Editing an antibody against a bacterial nucleotidyltransferase domain

A tryptophan on a helix stands out at this site, among charged residues and beside a short strand. The target is a bacterial nucleotidyltransferase domain-containing protein, possibly just one domain of it, and the binder is an antibody Fv. All structures and outcomes here are computed predictions, not measurements.

Target sequence: MTIKRLVLEKGKLVFEKFGIRKVILFGSVADNLCHERSDLDILVMPLSNDKYWEFRHELEEALDVPIDLYTKNDDPVIVKKILSRGETLYEI

Starting antibody: VH: EVQLVESGGGLVQPGGSLRLSCAASGFTYSRDDVHWVRQAPGKGLEWVAVVEPYAGVTNYADSVKGRFTISADTSKNTAYLQMNSLRAEDTAVYYCSRERREGDRRESYWGQGTLVTVSS VL: DIQMTQSPSSLSASVGDRVTITCRASQDISNKLAWYQQKPGKAPKLLIYSASTLQSGVPSRFSGSRSGTDFTLTISSLQPEDFATYYCQQLQSKNGPLTFGQGTKVEIK

Here is the predicted structure of the unmutated complex.
Amino acid sequence: MTIKRLVLEKGKLVFEKFGIRKVILFGSVADNLCHERSDLDILVMPLSNDKYWEFRHELEEALDVPIDLYTKNDDPVIVKKILSRGETLYEI
Amino acid sequence: EVQLVESGGGLVQPGGSLRLSCAASGFTYSRDDVHWVRQAPGKGLEWVAVVEPYAGVTNYADSVKGRFTISADTSKNTAYLQMNSLRAEDTAVYYCSRERREGDRRESYWGQGTLVTVSS
Amino acid sequence: DIQMTQSPSSLSASVGDRVTITCRASQDISNKLAWYQQKPGKAPKLLIYSASTLQSGVPSRFSGSRSGTDFTLTISSLQPEDFATYYCQQLQSKNGPLTFGQGTKVEIK
């Protein structure tokens, strides 16, 4: 199962539960250059700070892989790079 | 060789303030959460606060909400605990800790602790 | 809040003894429990995570198990370096705090 298919199949219910409208995959995993120890780099939106911990926890449980979770509240320079370079996997 | 070093502890009067630091080395980049955990003399461990260093999201134990503020400066690989309106019951050794997951592995890093004494 | 009830609060044991320490969670926490060892003047050291997974470098005489909301740390044959205080910590809480048990002091008999 590809990592992109994993995110969509295993993550969808979590995205729906938390009202996530957009999910972007990026970094070495998105480019299929991952090593066995690579974290999954994901930007989601919208996600309020008060739901950050619960969402991150539930998504890691669903995917059973470590994730580096980004939101629009991260450094604007980093967020802009993710939005320009990343692959949108989920958008409603 | 990841290393965490706490500093900023000391003696302070009730109602006073202190700022603790947790400096990390051996990381070039880490989004791992930073926790503060305290231990009063002769007592058990009590979780205090958490920050995700890049998003800046935080959470606190009820006993410190409104008085303590956790933050991070990613350019210095350093987390902070600003402690205001200190009380005698805040007297403790304060540890910072980080957990790092790589695949199925989990690593736990703790500093040596810094003592905060709140006394008249 | 998820409360962890750890027992016993202390025990006395001899080298070679089998030691058992228990934590009970106030609600289901899946396998999201860690065990720590702490010696006087030192930071806690992680022994076991995910209820039963031994941390790298921890001797195989340490083991963890789960039955529902009851969690057990076992030391199969106590060694001199194992005299310490042990804590469980739940990691399930989405809201924090990440609560610890009250601790179990293992003392030489």

The prefixes H: and L: mark the antibody's heavy and light chains, each numbered sequentially; unprefixed residues belong to the target. Each variant is compared with the parent sequence, the best design up to that point.

1. What does H:Y54A/H:A55Y do in CDR-H2? Result: The calculation disfavors it. In the parent, H:Tyr54 grazes Asp74, and H:Ala55 grazes Tyr52, Asn73 and Asp74. The variant cannot be placed reliably, so its contacts are unknown, but shifting the ring along the loop may crowd this corner.

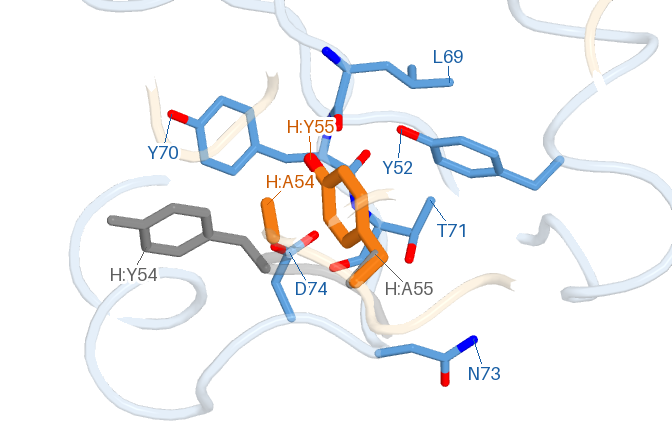
H:Y54A/H:A55Y near Tyr52, Asn73 and Asp74, with old side chains gray, new ones orange and target residues blue. Only one of the repeated predictions is pictured each time, with dashes for its possible hydrogen bonds; some don't hold up in repeat predictions, and the text doesn't count them.

2. How does H:R105W fare in CDR-H3? Result: It underperforms in silico. H:Arg105 has no lasting contact to lose, and the tryptophan variant yields no dependable pose, so contacts do not explain the decline.

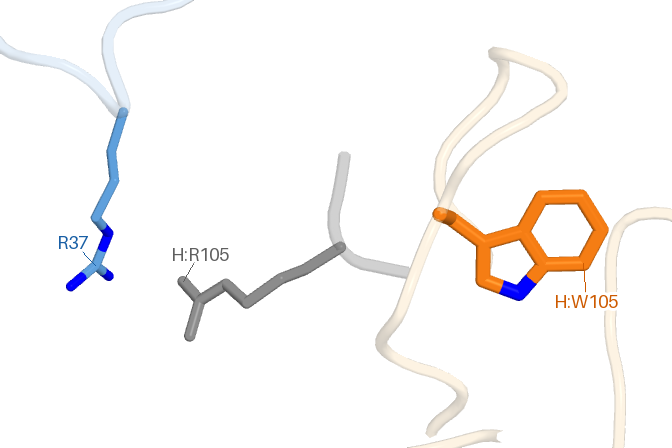
H:R105W with the target's Arg37.

3. What follows from H:R31K in CDR-H1? Result: Predicted affinity rises, and this becomes the parent sequence. Like the arginine, H:Lys31 lies against Tyr70, hydrogen-bonds to the Leu69 backbone and forms a salt bridge with Asp74; here it also contacts Asp68. A positive charge suits these acidic surroundings, and the slimmer lysine may fit them more easily.

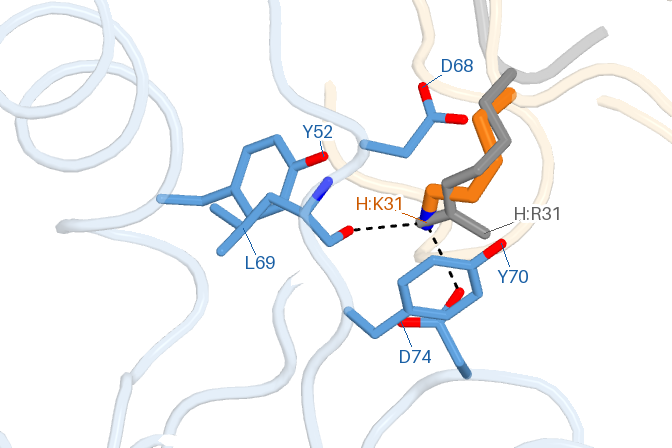
H:R31K beside Asp68, Leu69, Tyr70 and Asp74.

4. What is the effect of H:A55S/L:S93T? Result: The modelled interaction gets weaker. H:Ser55, like the alanine, only brushes Tyr52 and Asp74, while position L:93 in CDR-L3 stays out of regular contact. Such similar contacts leave the loss unexplained.

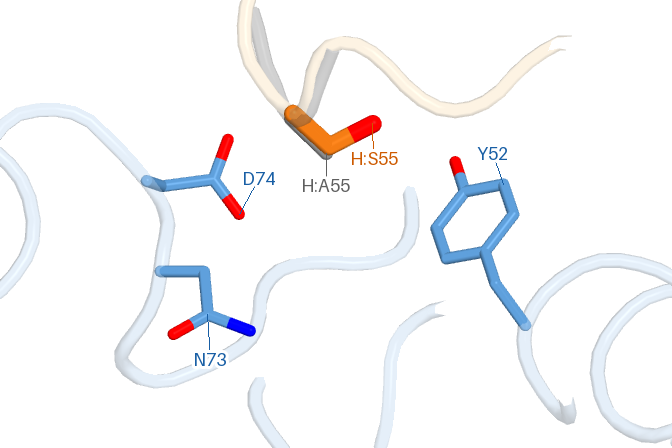
H:A55S near Tyr52, Asn73 and Asp74.

5. What about H:D33N/H:Y54W/L:K94G/L:N95D? Result: The set is strongly disfavored by the calculation, and no reliable pose emerges. In the parent, H:Asp33 in CDR-H1 pairs with Arg56, L:Lys94 pairs with Glu60, and both H:Asp33 and L:Asn95 rest against Trp53. Removing the charges behind those salt bridges is a plausible cause, though no edit is tested alone.

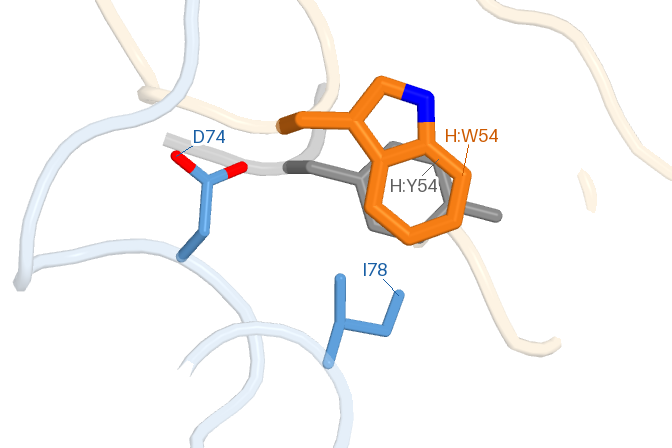
H:Y54W with Asp74 and Ile78.

6. How does H:S30N/H:E52D/H:A55P/L:Q92F compare? Result: Predicted affinity falls sharply, and the variant's position on the target is uncertain. The parent's H:Glu52 lies against Tyr52 and Trp53, whereas the other edited residues touch lightly at most. The shorter aspartate may lose that packing, and proline may distort CDR-H2.

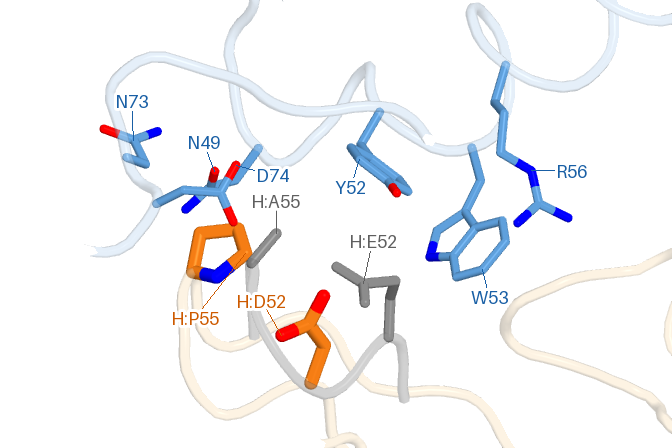
H:E52D/H:A55P among Tyr52, Trp53, Arg56 and Asp74.

7. What comes of H:A55S/H:G103L? Result: The pair is predicted to destabilize the complex. H:Ser55 gains a backbone hydrogen bond to Asp74, and H:Leu103 reaches Val65, where the glycine only skimmed Arg37. H:Lys31 also settles against Leu69, but H:Glu52 loses its contact with Trp53, which may outweigh these additions.

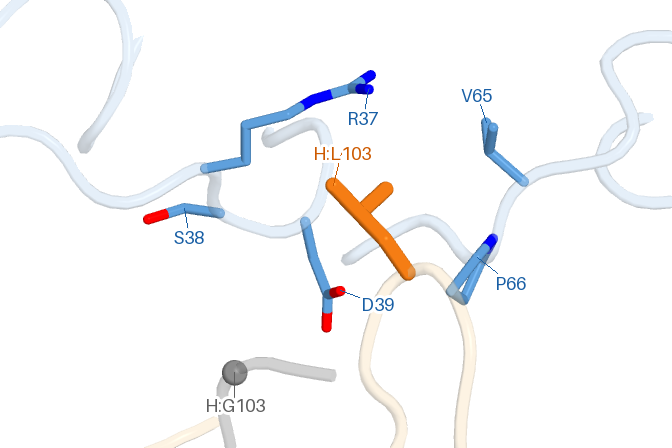
H:G103L near Arg37, Val65 and Pro66.

8. What happens with H:R101K/H:E102Y/H:G103A/L:G96A? Result: It outperforms the parent in silico, and all four edits are carried forward. The old CDR-H3 residues barely reach the target. Now H:Lys101 bridges to Glu60 and lies against Pro66, H:Tyr102 meets Asp39, and H:Ala103 meets His35; L:Ala96 makes no consistent contact. The unchanged H:Arg100 gains salt bridges with Asp39 and Asp68, and L:Lys94 contacts Glu54. Removing a glutamate from beside this acidic patch may help the loop settle, but the credit belongs to the whole set.

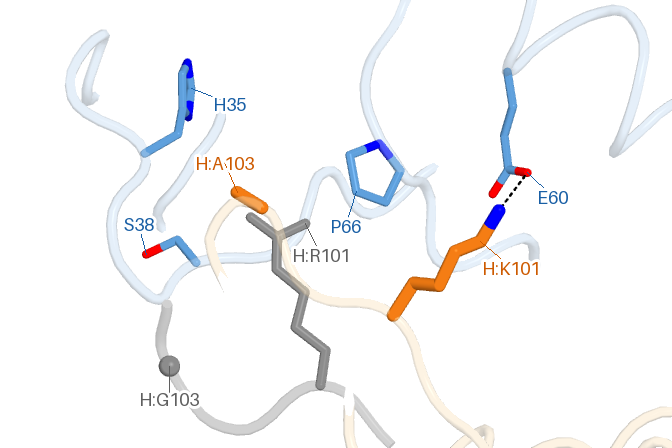
H:R101K/H:G103A with His35, Glu60 and Pro66.

9. Where does H:K31R/H:Y102E/H:D104G/L:Q92D lead? Result: The modelled interaction gets much weaker. H:Arg31 matches the lysine's contacts, including Asp68, and L:Asp92 hydrogen-bonds to His57, which the glutamine rested against. However, H:Glu102 only grazes Asp39, H:Arg100 loses its salt bridges, and H:Lys101 comes close to the like-charged Arg56. An acid near Asp39, or a more flexible glycine at H:104, may unsettle CDR-H3.

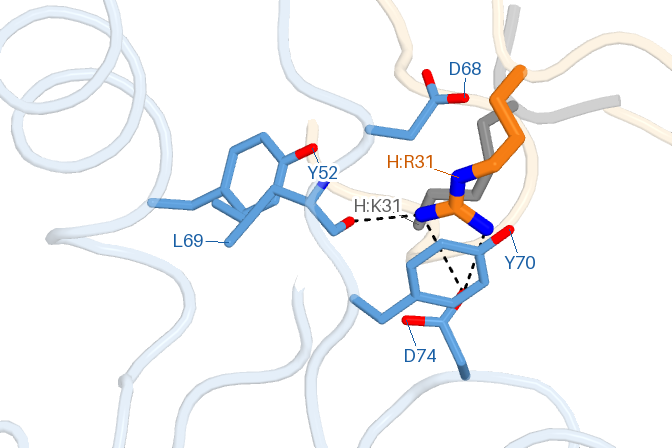
H:K31R alongside Asp68, Leu69, Tyr70 and Asp74.

10. What does H:D33Y/L:S93L bring? Result: Predicted affinity drops steeply, with no trustworthy pose. The parent's L:Ser93 only brushes Trp53, Arg56 and His57, but H:Asp33 both contacts Trp53 and pairs with Arg56. Tyrosine cannot form that salt bridge, and either larger side chain may crowd the helix.

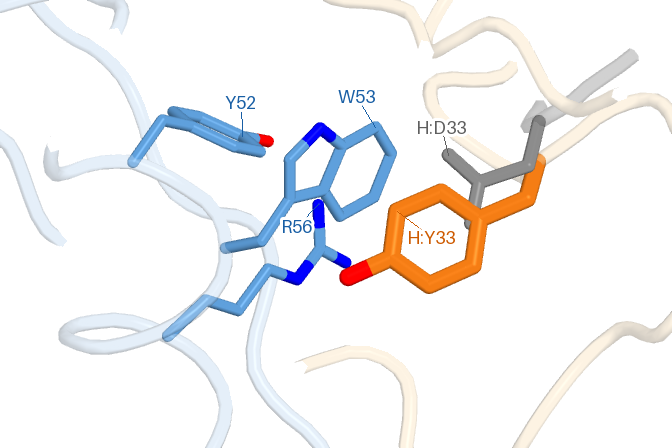
H:D33Y facing Tyr52, Trp53 and Arg56.

11. How does H:G56D/H:N59S play out in CDR-H2? Result: The calculation disfavors the pair. Before and after, H:56 lightly touches Asn49 and H:59 lightly touches Trp53. Farther away, L:Lys32 loses its salt bridge with Glu61, which could reflect a shift in the pose, but the local contacts offer no explanation.

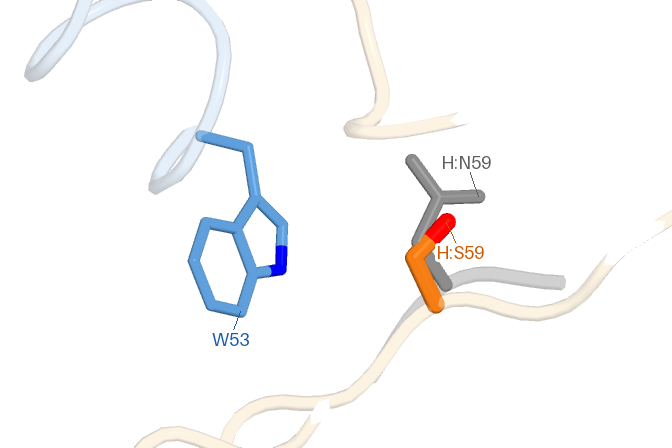
H:N59S next to Trp53.

12. And H:Y29F/H:A55H/H:V57L/L:S93Q? Result: It underperforms badly in silico and cannot be positioned with confidence. In the parent, H:Tyr29 contacts Ile78, and H:Val57 nestles against Asn49, Tyr52 and Trp53. Larger residues at H:55, H:57 and L:93 all add bulk near the same helix, so crowding is possible, though no single edit can be blamed.

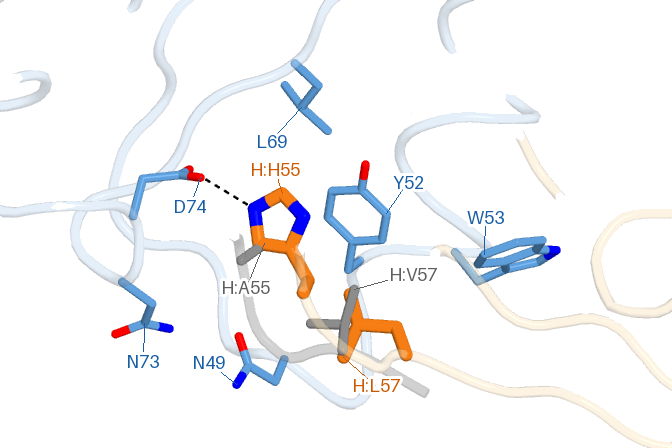
H:A55H/H:V57L near Asn49, Tyr52, Trp53 and Asp74.

13. What results from H:K31R/H:A103I/H:D104G/L:A96G? Result: These edits are predicted to destabilize the complex substantially. H:Arg31 keeps the lysine's partners, H:Ile103 trades His35 for Val65, and neither new glycine holds a contact. L:Lys32 rests against Glu61, but H:Tyr29 leaves Ile78 and H:Arg100 again loses its salt bridges. Since variant 9 also carries H:D104G, the aspartate may support the loop's shape despite only skimming the target.

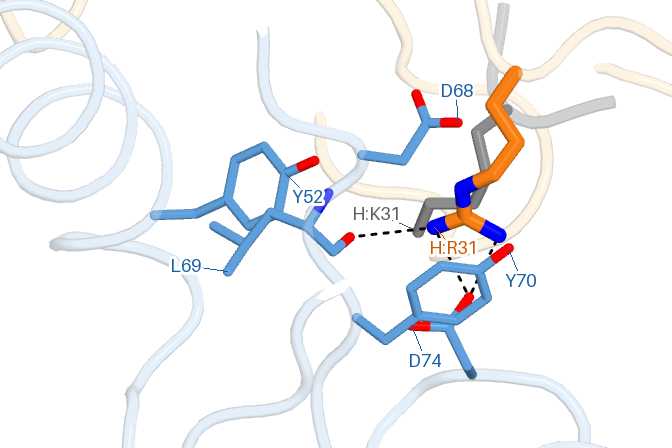
H:K31R with Tyr52, Asp68, Tyr70 and Asp74.

14. What is the outcome of H:N59M/L:K32Y? Result: The calculation favors it, making it the new parent sequence. H:Met59 lies against Trp53, which the asparagine scarcely touched. In CDR-L1, L:Tyr32 gives up the lysine's salt bridge with Glu61 and leans on His57. A flexible nonpolar chain and an aromatic ring are both reasonable partners for these rings, though their contributions are not separated.

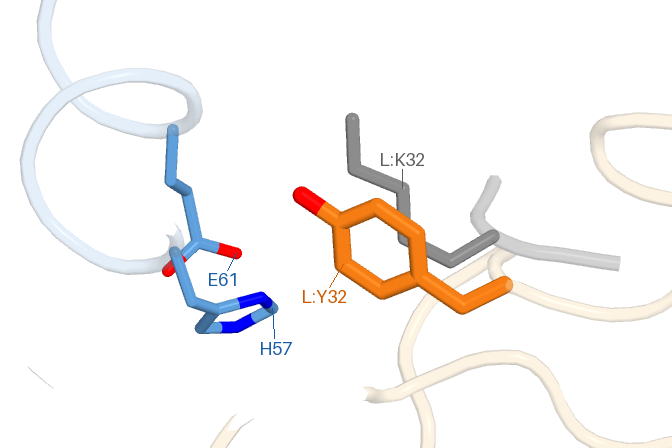
L:K32Y beside His57 and Glu61.

15. How does H:D33S/H:K101R/H:A103E/L:Y32H perform? Result: The modelled interaction gets far weaker, and no reliable pose is found. The edits alter the parent's partners for Arg56 (H:Asp33), Glu60 (H:Lys101) and His57 (L:Tyr32), and add an acid near Pro66. As in variants 5 and 10, losing the charge at H:33 is a likely contributor.

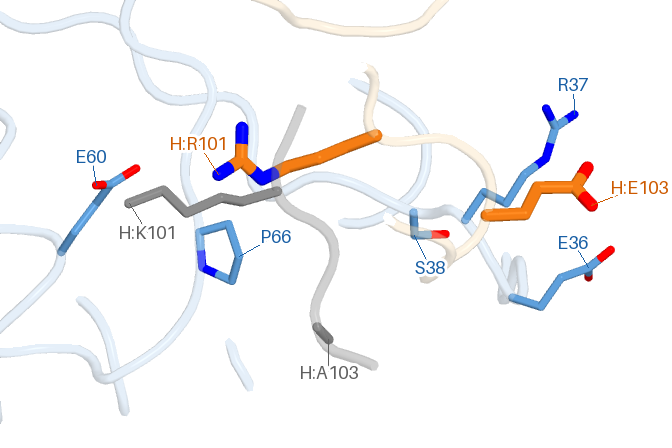
H:K101R/H:A103E near Arg37, Glu60 and Pro66.

16. What does H:K31R/H:A103L change? Result: Predicted affinity falls. Arginine again reproduces the lysine's contacts, so these do not reveal why variant 3 prefers lysine. H:Leu103 reaches Val65 where alanine brushed Pro66, while H:Ala55 loses the contact it has with Tyr52 in this parent. A bulky residue at H:103 may nudge the antibody off the helix, but the arginine could also account for the decline.

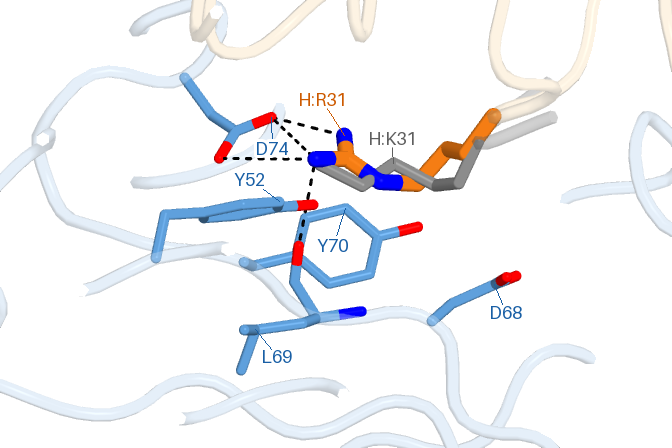
H:K31R near Asp68, Leu69, Tyr70 and Asp74.

The best design overall is variant 14, which combines H:R31K/H:N59M/H:R101K/H:E102Y/H:G103A with L:K32Y/L:G96A. Its interface is confidently modelled, and its predicted affinity is far above that of the starting antibody.

Final antibody: VH: EVQLVESGGGLVQPGGSLRLSCAASGFTYSKDDVHWVRQAPGKGLEWVAVVEPYAGVTMYADSVKGRFTISADTSKNTAYLQMNSLRAEDTAVYYCSRERKYADRRESYWGQGTLVTVSS VL: DIQMTQSPSSLSASVGDRVTITCRASQDISNYLAWYQQKPGKAPKLLIYSASTLQSGVPSRFSGSRSGTDFTLTISSLQPEDFATYYCQQLQSKNAPLTFGQGTKVEIK

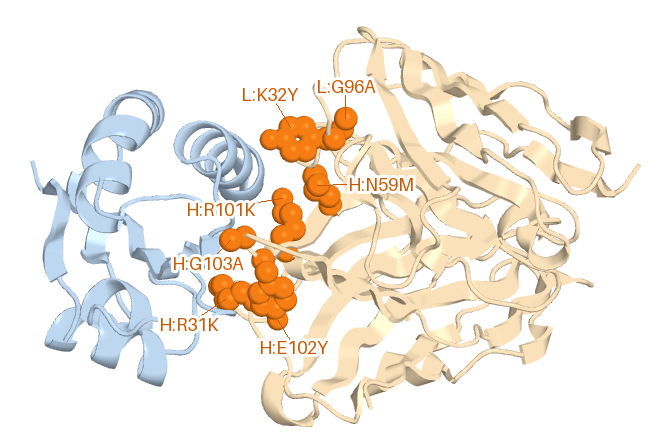
The final complex, with the target pale blue, the antibody pale orange and side chains that differ from the start as orange spheres.

What does this target want from a binder? The predictions favor close packing around Trp53 by small or flexible side chains: H:Asp33, H:Val50, H:Glu52, H:Val57 and H:Met59, with a backbone hydrogen bond from H:Thr58. Along the same helix, H:Ala55 meets Tyr52, while L:Tyr32 and L:Lys94 cover His57.

Around that core, they favor complementary charges: aspartate at H:33 for Arg56, arginine at H:100 for Asp39 and Asp68, and lysine at H:101 for Glu60. The clearest preference, supported by a single edit, is lysine over arginine at H:31, facing the strand and Asp74.

The calculations argue against tryptophan at H:105. More tentatively, because the edits come in groups, they argue against replacing H:Asp33 or H:Ala55, putting leucine or isoleucine at H:103, or putting glycine at H:104. Variants that gain a contact but lose others around Tyr52, Trp53 or H:Arg100 fare worse in these models.